User: A tryptophan sits in the helical site on my target, a ferritin-like domain-containing protein from Sulfitobacter.

The target sequence is: MLMNNFKEMYVAELQEARSLEAQLVKALPGMIDDVNEIDLKQVLEAHLTETQGHLERVEAILRRHEAASEEHKDHSMQRLVSEADKWAGMIEDRDQRDAGIIASAQRIEHYEMAVYGTLAAWAKQLGLGEDEKDLRAILTEEQAADHKLTVLAEKEINPLAT

The starting minibinder is: SEEEEEEILRLLMEYIDSMAELWRAEQEFEAAGGDDSIFASELFRLAFEFSFALSDPDVTPEELREAIAAANALREEIEAEEEELQ

Backbone model:
């Protein structure tokens, strides 16, 4: 579909954000099953719950715009999840594998942060204050999830893997 | 080539990281009491360029390096302005 204005571009990017959250909801259980350390498993389980919430929030935004949920698939998340799965399968040592899983999860979080920051900036330019508020709340939650992973990596996982 | 494709993927990940750090800096600036209108136009332009770069099958390593540099430069400006608030 050709996009005729900035509002249509914004909606397309929201549809991609819904797609990436749906993909992550589907992928997280497998990542959680691969984790050895209980603290990391618990952090990812909590994040699965958060991700389900983000999916619902983005779908609600799309409904406000009367937009279909299942347009425009996100190919970047598809690649990130595929790469995470590949690396976890290649690492035999369980402590090194946990460190790899954190690195993969943080790359995914950074992508989500980049996406939601972009959407929030676009929503602001479009004068969509309710959207901007929702998208910035998600961004803040993704930043907090990334921070939790950094703390866990520095204090528990990376020392065991080296 | 396979080497160029690998370099583009590495640069795309670096670009993602730079944009994530840019948004963190903007959030911290606003939380510190910074006027978020100061950087709004530049933030909007960089967000737009980021979205297009991810979808561009013809993006070059040089274009990605320039985009990364622009994101990092704006982040440093924001961080400098935040330090002036303290």
């Amino acid at each position: 579909m050709l996009m005729n204005n900035f509002k249509e571009m914004y909606v397309a990017e929201l549809q991609e954000a819904r797609s990436l959250e749906a993909q992550l909801v589907k992928a997280l259980p497998g990542m959680i099953d691969d984790v050895n350390e209980i603290d990391l498993k618990q952090v990812l389980e909590a994040h699965l719950t958060e991700t389900q919430g983000h999916l619902e929030r983005v779908e609600a935004i799309l409904r406000r715009h009367e937009a279909a949920s299942e347009e425009h698939k996100d190919h970047s998340m598809q690649r990130l999840v595929s790469e995470a799965d590949k690396w976890a399968g290649m690492i035999e040592d369980r402590d090194q594998r946990d460190a790899g899983i954190i690195a993969s999860a943080q790359r995914i979080e950074h992508y989500e942060m980049a996406v939601y920051g972009t959407l929030a900036a676009w929503a602001k330019q479009l004068g969509l204050g309710e959207d901007e508020k929702d998208l910035r709340a998600i961004l803040t939650e993704e930043q907090a999830a990334d921070h939790k992973l950094t703390v866990l990596a520095e204090k528990e996982i990376n020392p065991l893997a080296t | 080539s396979e080497e160029e494709e690998e370099e583009i993927l590495r640069l795309l990940m670096e670009y993602i990281d730079s944009m994530a750090e840019l948004w963190r800096a903007e959030q911290e600036f606003e939380a510190a009491g910074g006027d978020d209108s100061i950087f709004a136009s530049e933030l909007f332009r960089l967000a737009f360029e980021f979205s297009f770069a991810l979808s561009d099958p013809d993006v070059t390593p040089e274009e990605l390096r320039e985009a990364i540099a622009a994101a990092n430069a704006l982040r440093e400006e924001i961080e400098a302005e935040e330090e002036e608030l303290q």

How do they meet?

Reply: Every structure and binding verdict here comes from computation, not from experiment. That tryptophan, the target's W122, touches F44, F48 and S51 on the binder's second helix. The binder's first helix lays A20 against the target's H110 and M113, and W23 across A114, G117, T118 and A121. Farther along, its polar side chains reach the target's R136, T140, Q143 and D146.

User: Is the binder with W23S and F44W going to bind worse?

Reply: Yes, it is predicted to be far worse. S23 hydrogen-bonds to the backbone of the target's M113 but gives up the broad contact of the tryptophan ring. W44 keeps the neighbours F44 has. Losing the ring is a plausible cause, though the two substitutions are not separated.

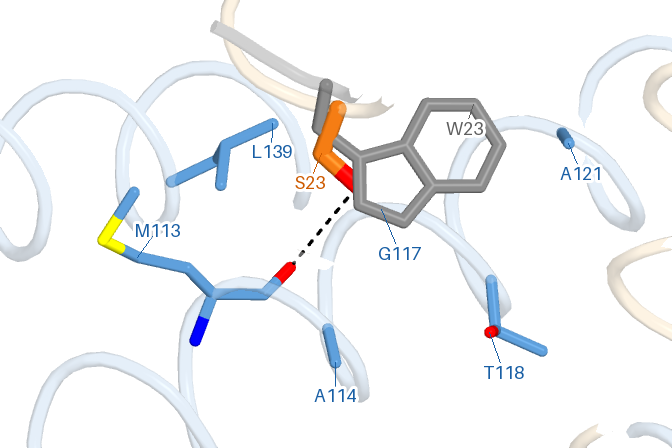
W23S, with the old side chain gray, the new one orange, and target residues including M113, A114 and T118 blue. These views use one predicted model apiece and draw its polar contacts as dashes; the text counts only contacts that most of the models share.

User: Is binding lower or higher after A47K?

Reply: Much lower, by prediction. A47, on the second helix, rests against the target's T118, and the lysine variant cannot be placed reliably. A long, charged side chain may not fit there.

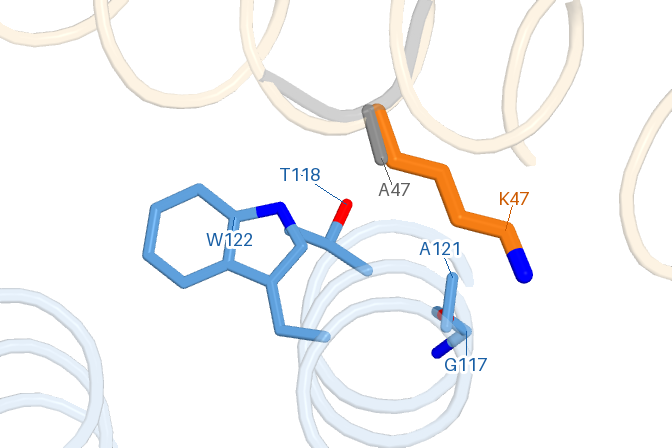
A47K laid onto the earlier design's pose, beside the target's G117, T118, A121 and W122.

User: What happens if we go with A20T and D36S?

Reply: Predicted binding gets much weaker. T20 still touches the target's M113 and now hydrogen-bonds to the H110 backbone. In the binder's loop, S36 turns a salt bridge with the target's K124 into a hydrogen bond, and the binder's E30 loses its bridge to R136. Either substitution could be responsible.

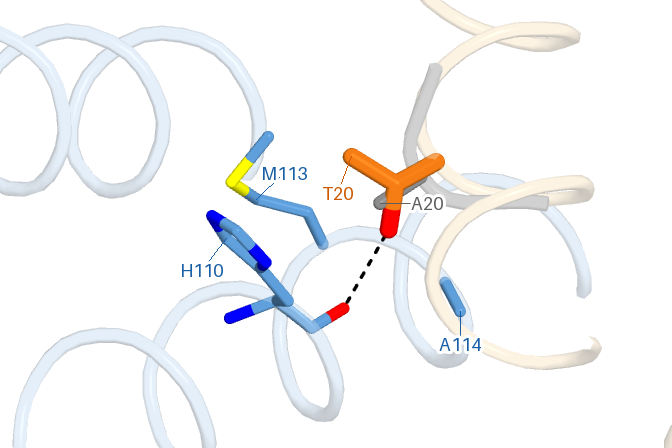
A20T beside the target's H110, M113 and A114.

User: Will the design with Q27R and F50Y bind worse?

Reply: Yes, far worse in the model. In the incumbent, still the starting design, Q27 hydrogen-bonds to the target's R136, T140 and Q143, while F50 touches A114. The variant has no trustworthy placement, so contacts cannot explain the drop.

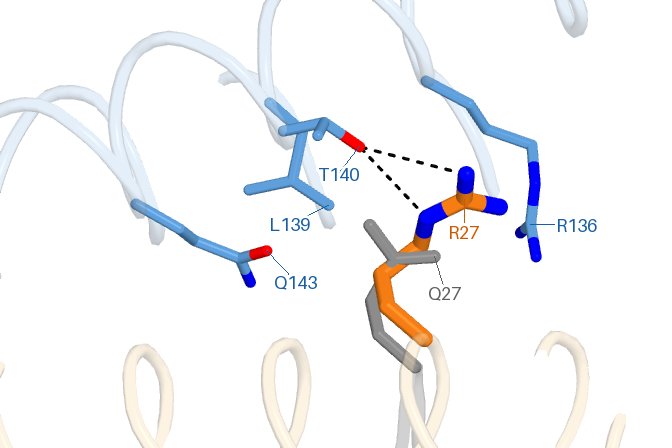
Q27R with the target's R136, L139, T140 and Q143.

User: Is binding lower or higher after A20R with E26D?

Reply: Much lower, as computed. R20 still lies against the target's H110 and M113, but the shorter D26 only grazes R136, losing the salt bridge. The binder's Q27 also lets go of L139 and T140, and its S51 slips off W122. Despite small gains elsewhere, the bulky arginine may be displacing the binder.

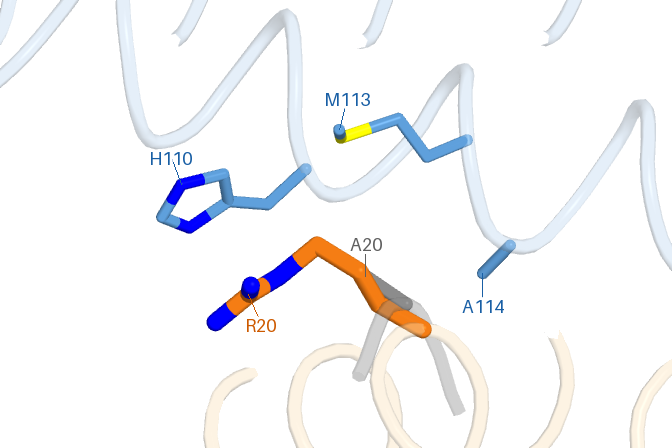
A20R next to the target's H110, M113 and A114.

User: What happens to binding with A47Y?

Reply: It is expected to weaken greatly. As with lysine, alanine's contact with the target's T118 gives way to an uncertain arrangement. Two chemically different large residues faring alike suggests that space is the constraint.

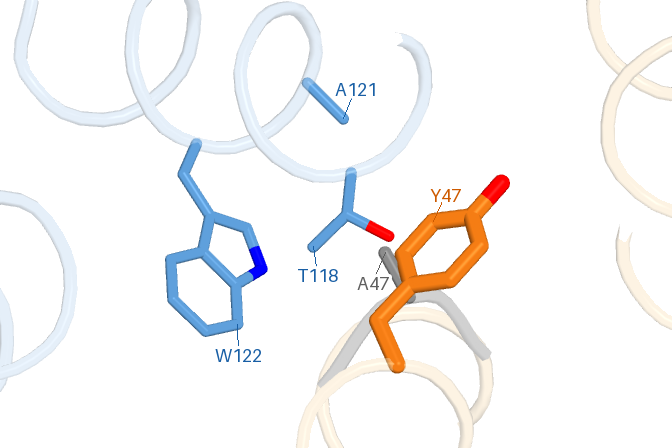
A47Y with the target's T118, A121 and W122.

User: Is the W23Y variant going to bind worse?

Reply: No, about equally by prediction, so the incumbent stays. Tyrosine loses the target's A121 and the hydrogen bond to the A114 backbone, but still covers A114, G117 and T118, and hydrogen-bonds to T118. A smaller aromatic ring seems sufficient over these short side chains.

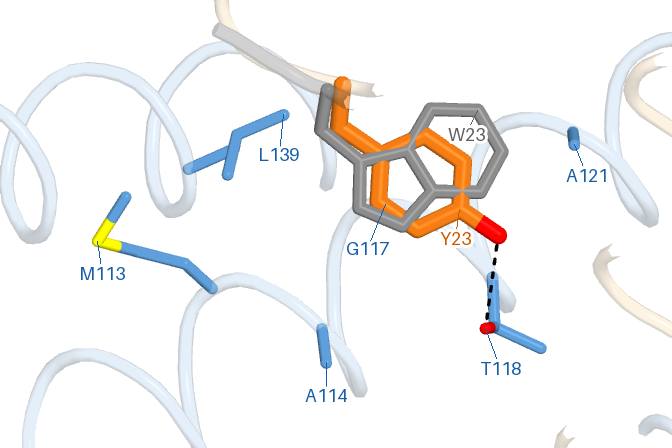
W23Y among target residues including A114, G117, T118 and A121.

User: Is binding lower or higher after A20T alone?

Reply: Much lower in the model, so this substitution does harm even without D36S. Threonine again hydrogen-bonds to the backbone of the target's H110, and the binder's E30 again loses R136. Its branched side chain probably crowds a spot where alanine lets the helices sit close.

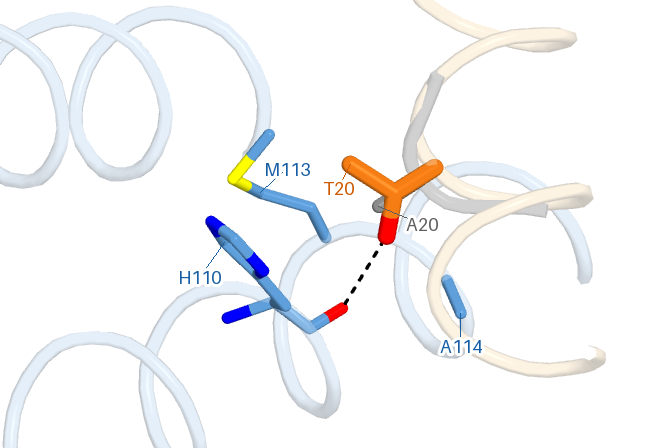
A20T with H110, M113 and A114 of the target.

User: What happens if we go with F44V?

Reply: Predicted binding improves, and this design becomes the incumbent. F44 touches the target's F6, W122 and Q125, whereas valine keeps only Q125. However, the binder's A47 now reaches W122 and its F48 reaches F6. The smaller residue may let the second helix settle against those aromatic rings, outweighing a lost bridge between the binder's E30 and R136.

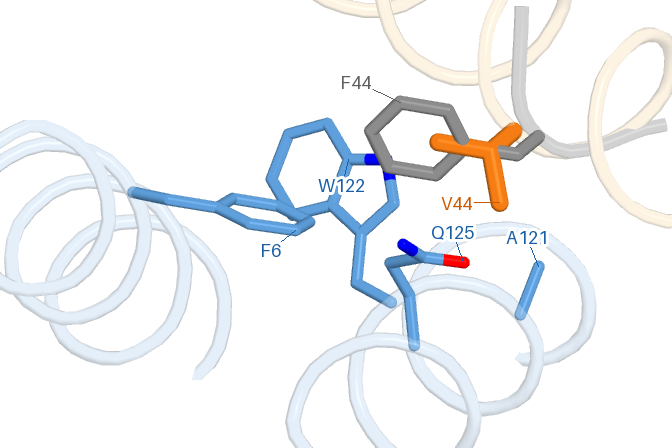
F44V beside the target's F6, A121, W122 and Q125.

User: Will adding F50M make it bind worse?

Reply: Yes, it is computed to be worse, so F50 stays. Both side chains reach from the second helix to the target's A114, so the contacts do not explain the difference. A rigid ring may fill that space better than a flexible chain.

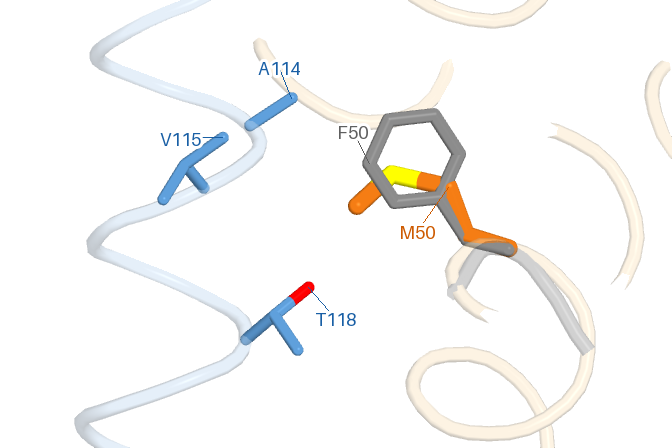
F50M near the target's A114, V115 and T118.

User: Is binding lower or higher after W23F?

Reply: Neither; the prediction is essentially the same, and W23 is kept. Phenylalanine covers the target's A114, G117 and T118 without reaching A121 or making a hydrogen bond. Together with tyrosine, this suggests that the aromatic face matters more than the polar group.

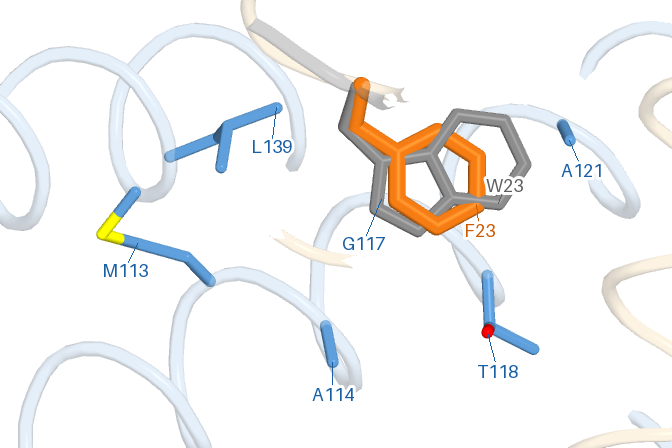
W23F with target residues including A114, G117 and T118.

User: What does M13L do to binding?

Reply: Very little in the model, and the incumbent stands. On the first helix, methionine touches the target's L80 and R107, while leucine keeps only R107. The L80 contact appears dispensable.

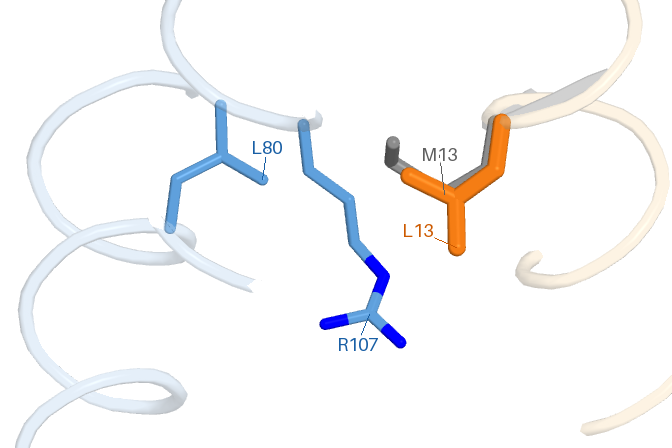
M13L beside the target's L80 and R107.

User: Is the E26G variant going to bind worse?

Reply: No, it is expected to bind about equally, and E26 stays. Glycine drops the salt bridge to the target's R136, and the binder's Q27 loses T140, but its E30 picks up R136, perhaps compensating. This tolerance points toward A20R as the likelier problem in the earlier pairing with E26D.

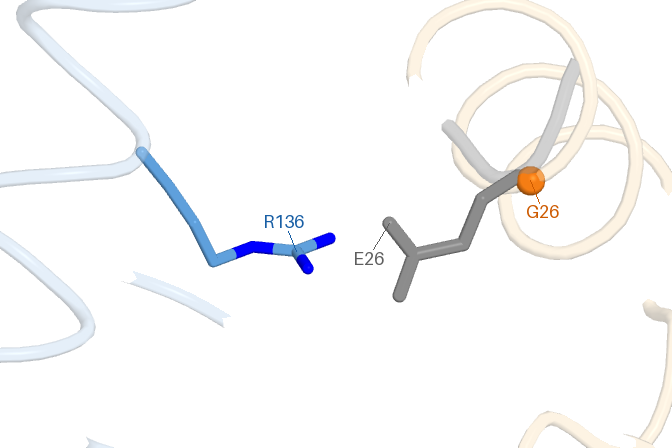
E26G and the target's R136.

User: Is binding lower or higher after I16V?

Reply: Neither, as computed, so the incumbent is unchanged. Valine is a carbon shorter but still reaches from the first helix to the target's H110 and Y111. The binder's R24 loses its salt bridge to D146 at no evident cost.

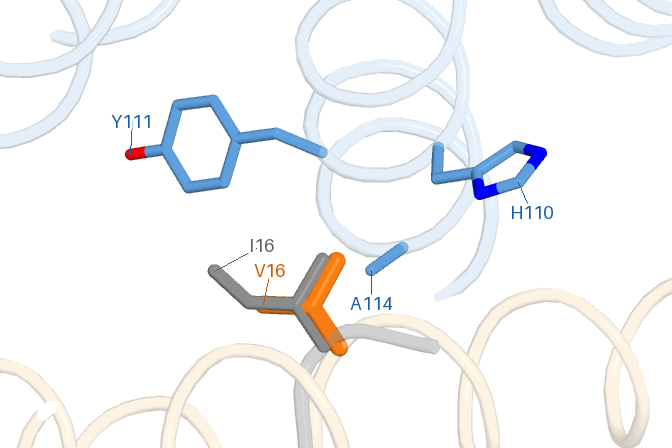
I16V near the target's H110, Y111 and A114.

User: What happens if we go with A47G and S55K?

Reply: Modelled binding improves, making this the new incumbent. Glycine only brushes the target's T118 and W122, where alanine rests against both, and the binder's V44 gains a backbone hydrogen bond to W122. Farther along the second helix, S55 has no steady partner, but K55 forms salt bridges with the target's E13 and E16. Charge pairing and a closer approach could each help, but neither substitution is tested alone.

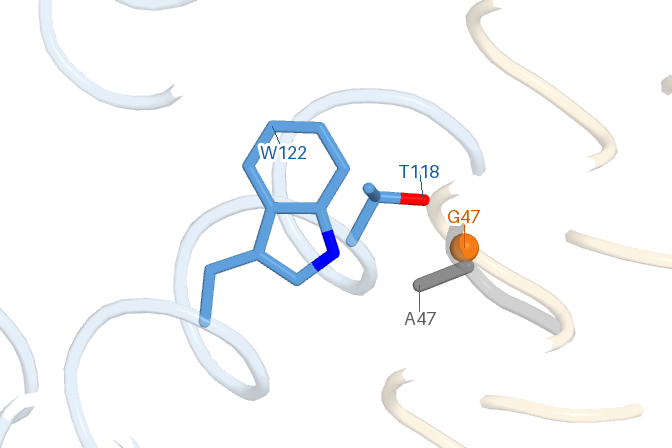
A47G beside the target's T118 and W122.

User: Which design is best overall?

Reply: The one carrying F44V, A47G and S55K, which is predicted to bind far better than the start and has a confidently modelled interface.

Its sequence is: SEEEEEEILRLLMEYIDSMAELWRAEQEFEAAGGDDSIFASELVRLGFEFSFALKDPDVTPEELREAIAAANALREEIEAEEEELQ

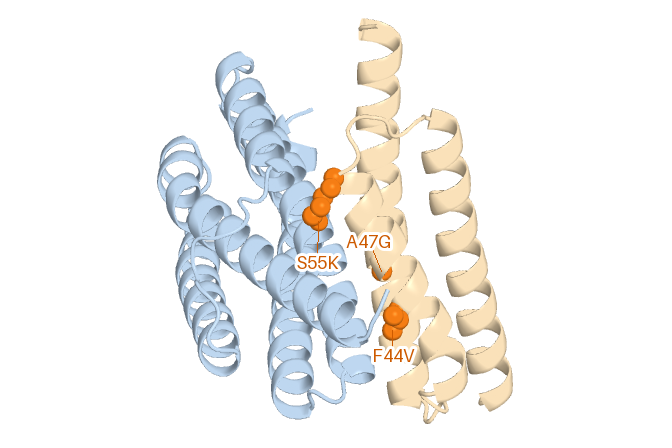
The final complex, with the target pale blue, the binder pale orange, and side chains that differ from the start as orange spheres.

User: What does this target want from a binder?

Reply: On the binder's first helix, the predictions favor alanine at 20, against the target's M113, and an aromatic ring at 23, over A114, G117 and T118. Tryptophan, tyrosine and phenylalanine serve about equally. Leucine at 13, valine at 16 and glycine at 26 are each tolerated. The best design also keeps Q27 hydrogen-bonded to the target's T140 and Q143, and acidic residues facing R136 and K124.

On the second helix, they favor valine over phenylalanine at 44, a tiny residue at 47, and phenylalanine over methionine at 50, with F48 against the target's F6, M9 and W122. Lysine at 55, facing the target's E13 and E16, is favored in combination with G47.

They argue against threonine at 20 and large side chains at 47. Arginine at 20, serine at 23 and the Q27R and F50Y pair also look unfavorable, though that evidence comes only from combined substitutions.